# Shaping a minibinder for a fungal protein-tyrosine-phosphatase

This site on a protein-tyrosine-phosphatase from Agaricomycotina posed a mixed chemical problem. Aromatic rings, charged side chains and loop backbone shared one surface, so a binder had to cover the oily groups without leaving the polar ones short of partners.

Target sequence: MTAVGAQFTEDQLREMIQGPGEEWTYEMRRQCQEILPNLFLGPLQASKSLEALKSLGITHILCIRDAKEAFSVRPRFPEQFRYMVLDVEDNEEQNLIRLFPRAKEFIDNALARGGRALVHCNGGISLSPAFVVMYVMQYYRLSWEDALHLVQNRRYCISPNGGFLTQIKEYESIYKANLVVGTFPAQERMSRRKREDDEDDNDRPTDDRKRALVDGDEDDAMQS

Starting minibinder, 85 residues: MRFSAFRSVASAVALMRPNLRLLARIAERPEDDDGDLDDDDRRFIRRKIRDFEELLREARREGEEGLFTEASRRAIARLRRRFLR

A model of the two together, with the target as the first chain:
């Protein structure tokens, strides 16, 4: 996504982060908002209308949910949109950083194909915002605070829990380290085997899930 | 929200600014107009009132209370009486 990552000047980004933002109403909590070009963040309610999704040109939907929400938070139009479902635990101990590469790849793929992506969870307040903040942070190479402000300015109600805020802050160091590695030739990156690398993250066991008894998850059988 | 993770109180106040504008608009409405708020709206409002109060306490501890106007502090106090017991 490097060709898309430089859409705004530094002054434009500063305005998006520090400017007054749009006038907000609390009713907007039930809607989705465009955070980056072609990337939307919202609650479950934003994912329920086929007509609204089509009018926004949505092509890909990333659904992030707690297992106890699976009956209500689920793909509704699987023949119309490409879905990815991430099953997580909605608590401060859930490791989001480990799951983020899959979410990022899904979003990157949607945008690279000229599509538009909706990232949502039940409330659009804590879980899905944490993933979008990490995405925005890396996309514009921002500090974690600036990324959080940018997203907040477009969706006022985000409020990641304390554990998620800690991980968002940690992700700043992680993506910045990856930028340093990414400036080397690919063969040099492969030869830097200090002990783990992106390869031990492929096919994480958490992808496959064990939700065999929960029949509501028709997309990926992975996760827990 | 736990604002202690932020580098400064000013950065955390910037995060709250859209919510403070919304709360100020709600505080200006007559109290009998609150009838169109559902339970989820009320839970959100209560949480934001508590978040603001926590942030204001941290600002006072650090001598940064001036980041909040007197009007905004009064608006939050009115909302606390309307939405919290």

All structures and binding effects here, however reasonable they look, were computed rather than measured. Each trial mutated the binder and was compared with the working design, the best up to that point.

## Trial 1

Changing leucine 15 to glutamine and asparagine 19 to methionine ranked lower. In helix 1, Leu15 had rested against target Leu148, His149 and Gln152, while Asn19 had hydrogen-bonded to target Gln152 and Tyr156. The variant could not be placed reliably, so its contacts were unknown.

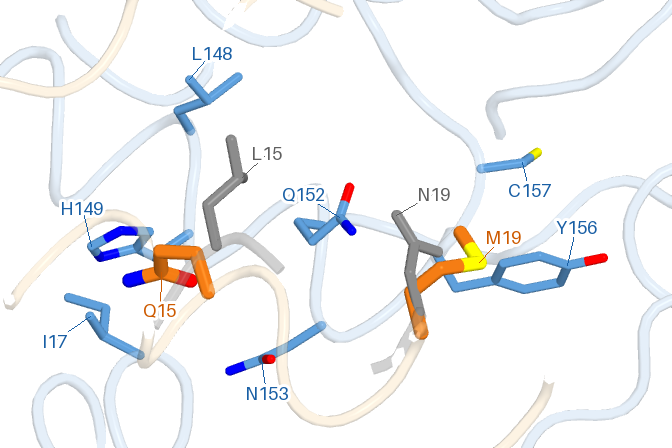
Leucine 15 to glutamine and asparagine 19 to methionine on the earlier pose, old side chains gray and new orange, with target Leu148, His149, Gln152 and Tyr156 in blue. Each close-up shows one of several predicted models, with close polar atoms joined by dashes; the discussion ignores those that don't recur across predictions.

## Trial 2

With leucine 22 to valine and phenylalanine 44 to tyrosine, the binder ranked far higher and became the working design. Val22, in helix 1, added target Trp24 to its contacts with Tyr26 and Tyr156. In helix 2, residue 44 moved from target Arg29, Tyr156 and Cys157 to Tyr26 and Ile125. The binder shifted, perhaps fitting the aromatic patch better, though neither mutation could be credited alone.

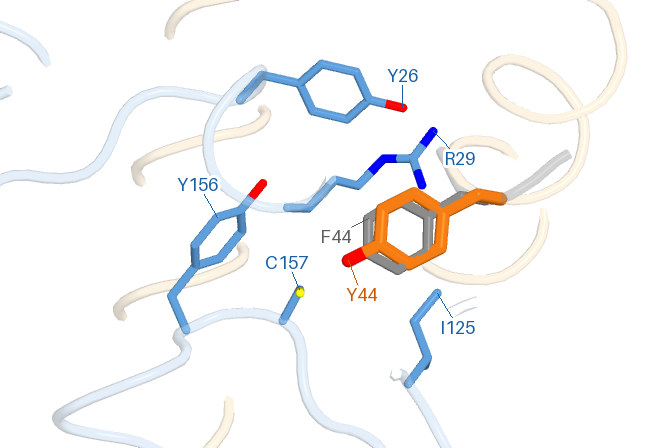
Phenylalanine 44 to tyrosine, with target Tyr26, Arg29 and Ile125.

## Trial 3

Leucine 15 to threonine plus glutamate 28 to isoleucine was expected to give a much weaker binder. Thr15 still met target Leu148 and His149 but lost Gln152, and position 28 had no lasting contact either way. Shorter reach may have hurt, as may two beta-branched residues in helix 1.

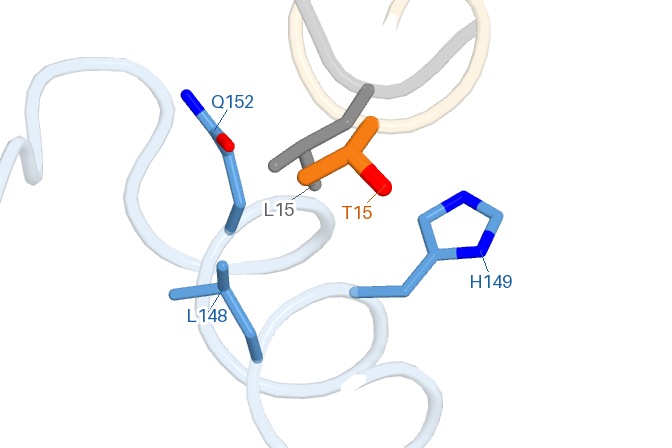
Leucine 15 to threonine, with target Leu148, His149 and Gln152.

## Trial 4

Arginine 7 to serine and asparagine 19 to glutamine ranked higher, and both were kept. In the N-terminal loop, Ser7 replaced a salt bridge to target Glu145 with a hydrogen bond. Asn19 had by now only leaned on target Tyr156, whereas Gln19, one carbon longer, also bonded to the backbones of Tyr156 and Ile158. Binder Arg47 gained bonds to the backbone of target Ser159 and Pro160. Satisfying this loop's polar groups plausibly helped.

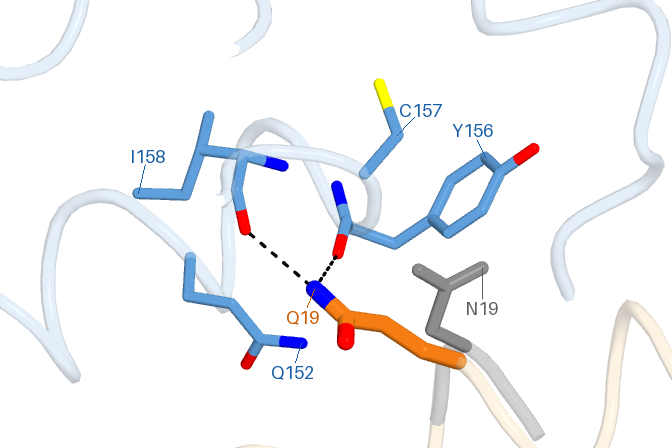
Asparagine 19 to glutamine, with target Tyr156 and Ile158.

## Trial 5

The ranking hardly moved with valine 22 to isoleucine and isoleucine 26 to valine, so neither was adopted. Both helix 1 positions kept their aromatic partners, including target Tyr26, suggesting tolerance for similar aliphatic shapes.

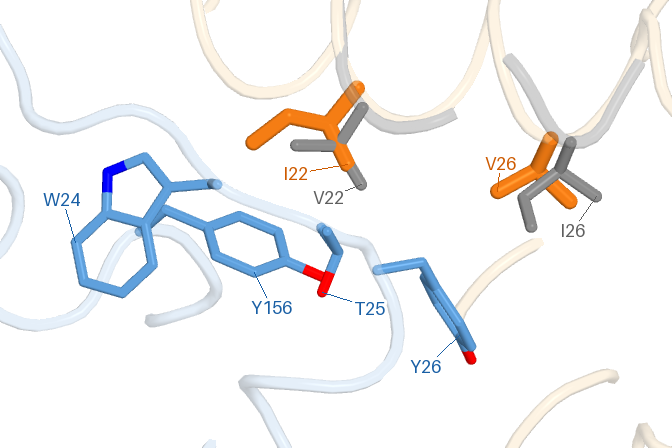
Valine 22 to isoleucine and isoleucine 26 to valine, with target Trp24, Tyr26 and Tyr156.

## Trial 6

Mutating glutamine 19 to leucine and arginine 25 to tyrosine ranked far lower. Leu19 stayed against target Tyr156, but its hydrocarbon side chain could not bond to the loop backbone. Tyr25 lost arginine's bond to the backbone of target Trp24, the binder shifted, and its Arg47 left target Ser159.

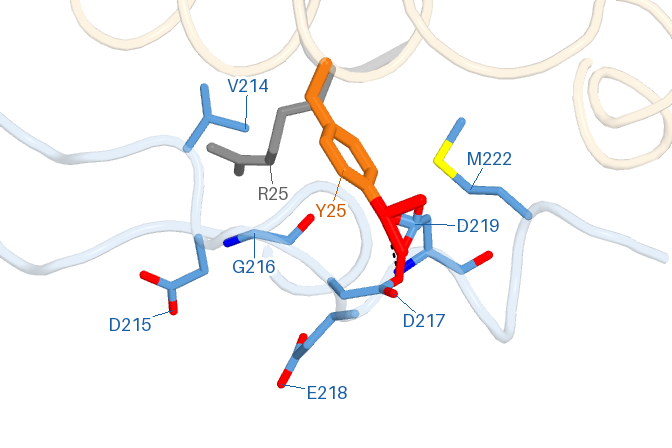
Arginine 25 to tyrosine, with target Val214 through Asp219.

## Trial 7

A much weaker binder was predicted for serine 7 to histidine with aspartate 51 to asparagine. His7 lay against target Glu145 without either of serine's hydrogen bonds, while position 51, in helix 2, only grazed the target before and after. The bulkier ring may have dislodged the N-terminal loop, since the pose moved and binder Met1, Arg2 and Ala5 lost contacts.

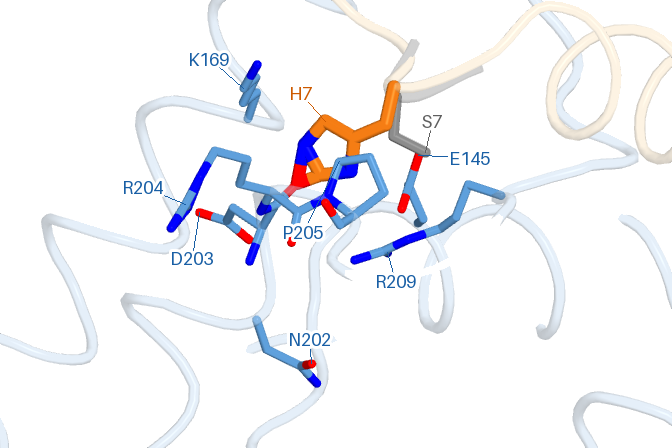
Serine 7 to histidine, with target Glu145 and Lys169.

## Trial 8

Alanine 5 to phenylalanine, paired with phenylalanine 6 to leucine, ranked far lower. Phe5 lost alanine's contacts with target Trp144 and Lys169. Phe6 had spanned target Trp144, Glu145 and Leu148, but in the shifted pose Leu6 reached only Trp144. Apparently a ring one position earlier was no substitute.

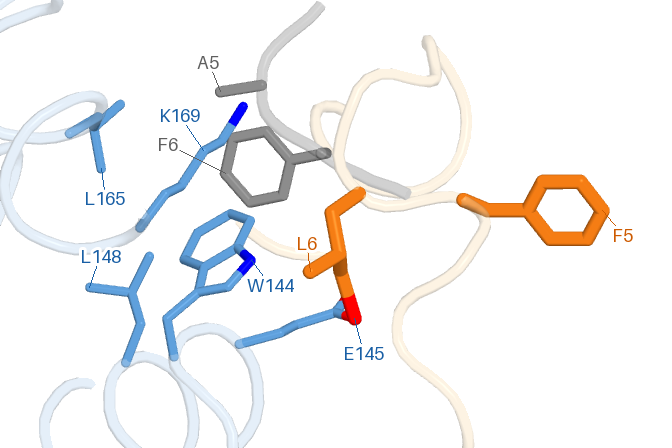
Alanine 5 to phenylalanine and phenylalanine 6 to leucine, with target Trp144, Glu145 and Leu148.

## Trial 9

The variant carrying alanine 14 to histidine and glutamine 19 to tryptophan was expected to bind much more weakly. His14 settled on target His149, and Trp19 covered target Tyr26, Tyr156 and Cys157 but lost the Ile158 hydrogen bond. The indole possibly crowded helix 2: as the binder moved, its Tyr44 left target Tyr26 and its Arg47 left target Ser159.

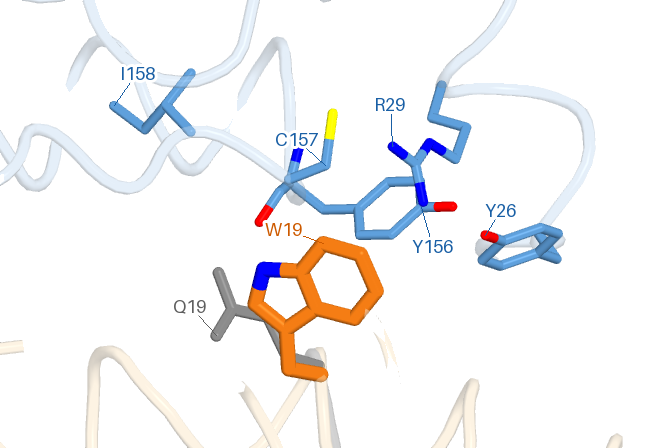
Glutamine 19 to tryptophan, with target Tyr26, Tyr156 and Cys157.

## Trial 10

Alanine 5 to glutamine with lysine 48 to glutamine ranked higher, giving a new working design. Gln5 traded contacts with target Trp144 and Lys169 for a hydrogen bond to Thr166, while Gln48, in helix 2, gave up a bond to target Ser159. The gain may have been indirect, as binder Met1, Gln19 and Tyr44 picked up packing against target Ser159, Cys157 and Arg29, respectively.

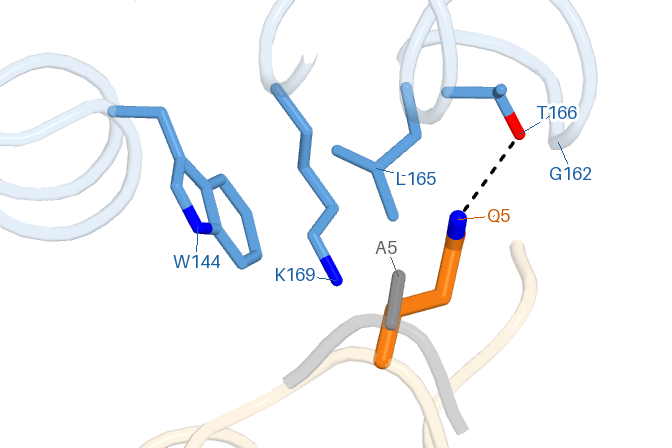
Alanine 5 to glutamine, with target Trp144, Thr166 and Lys169.

## Trial 11

Leucine 37 to phenylalanine and aspartate 40 to phenylalanine ranked lower. These positions, around the start of helix 2, had only brushed the target. Now Phe37 met target Tyr26, and Phe40 met target Arg29, Gly123 and Ile125. Binder Ser11, however, lost its hydrogen bonds to target His149, which may have outweighed the added packing.

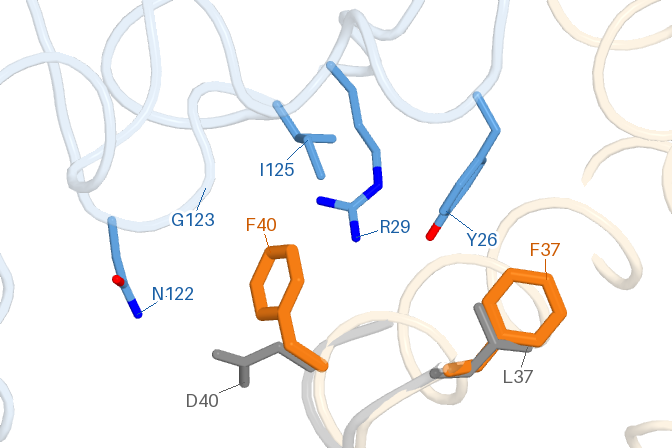
Leucine 37 and aspartate 40 to phenylalanine, with target Tyr26, Arg29 and Ile125.

## Trial 12

Arginine 25 to glutamate with isoleucine 49 to threonine ranked about level, leaving the working design unchanged. Position 49 had no stable target partner, and Glu25 lost the bond to the backbone of target Trp24. That bond therefore seemed dispensable, making position 19 the likelier problem in trial 6.

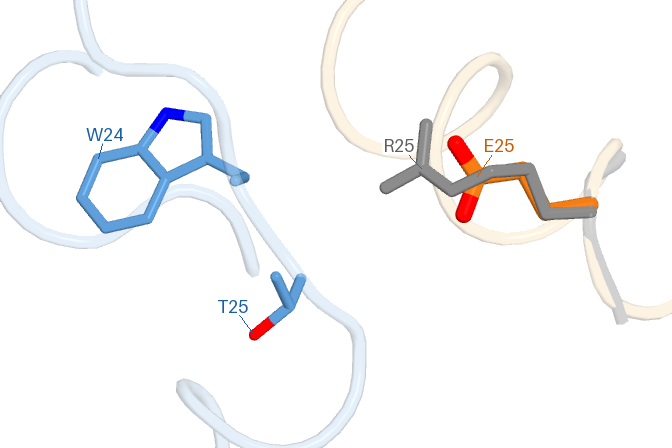
Arginine 25 to glutamate, with target Trp24 and Thr25.

## Trial 13

Weaker binding was expected from aspartate 41 to glutamate and arginine 47 to glycine. Glu41 preserved the salt bridges to target Arg29 and Arg30 but lost the hydrogen bond to Tyr26. Gly47 no longer reached target Ser159, and its flexibility may also have loosened helix 2.

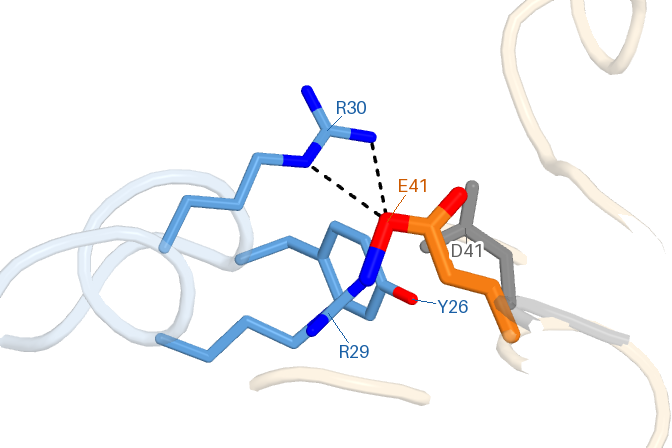
Aspartate 41 to glutamate, with target Tyr26, Arg29 and Arg30.

## Trial 14

Methionine 1 to alanine plus glutamine 5 to phenylalanine ranked far lower. Phe5 exchanged its hydrogen bond for broad packing on target Trp144, Leu165, Thr166 and Lys169. Meanwhile Ala1 lost target Ser159 and Leu165, and binder Arg2 lost target Glu92 and Gly162. The ring apparently could not compensate for a released N-terminus.

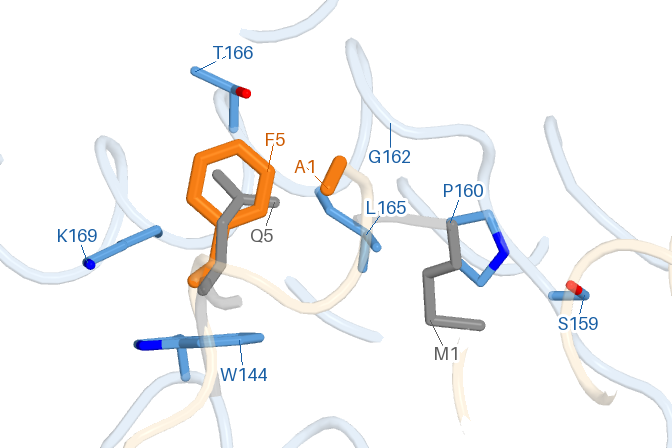
Methionine 1 to alanine and glutamine 5 to phenylalanine, with target Trp144, Ser159 and Leu165.

## Trial 15

Phenylalanine 3 to tyrosine and alanine 27 to glycine left the ranking essentially unchanged and were not kept. Neither position steadily engaged the target, and contacts elsewhere were both gained and lost.

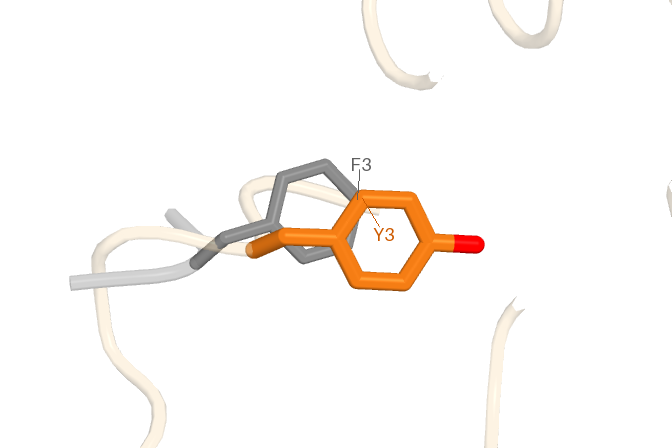
Phenylalanine 3 to tyrosine, with no target residue near enough to draw.

## Trial 16

With valine 22 to tyrosine and leucine 37 to glutamate, the design ranked far lower. Tyr22 retained target Trp24 and Tyr26 but lost Tyr156, perhaps being too large to nestle among them. Position 37 remained peripheral, and binder Ser11 lost its bonds to target His149.

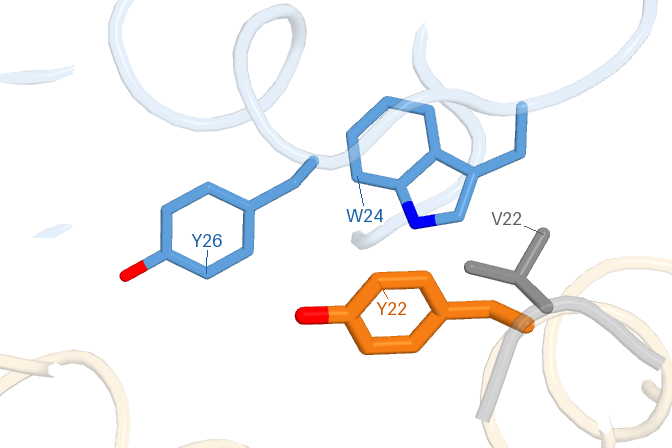
Valine 22 to tyrosine, with target Trp24 and Tyr26.

## The final design and the target's preferences

The best design combined the mutations of trials 2, 4 and 10. It ranked far higher than the start, with a confidently predicted interface.

Final sequence: MRFSQFSSVASAVALMRPQLRVLARIAERPEDDDGDLDDDDRRYIRRQIRDFEELLREARREGEEGLFTEASRRAIARLRRRFLR

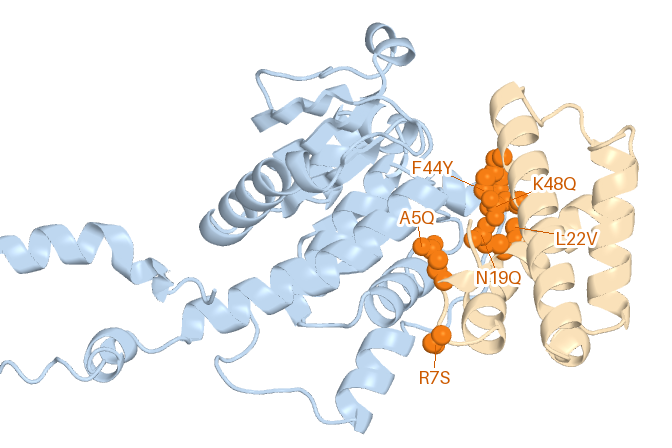
The final complex, target pale blue and binder pale orange, with side chains changed from the start as orange spheres.

Because mutations came in pairs, preferences at single positions remained inferences. The predictions favored compact aliphatic residues at binder positions 22 and 26 against the aromatic patch, with Tyr44 alongside and Asp41 facing target Arg29 and Arg30. They favored Gln19 and Arg47 as hydrogen-bond partners for the target's loop backbone. Along the target helix bearing Glu145 and His149, they favored hydrophobic Phe6 and Leu15 with small, polar Ser7 and Ser11, while binder Met1, Arg2 and Gln5 held the N-terminus through packing, charge and hydrogen bonding.

The predictions argued against large rings at binder positions 5, 7, 19 and 22, against trimming Met1, Phe6, Leu15 or Arg47, and against gaining packing at the expense of polar contacts elsewhere.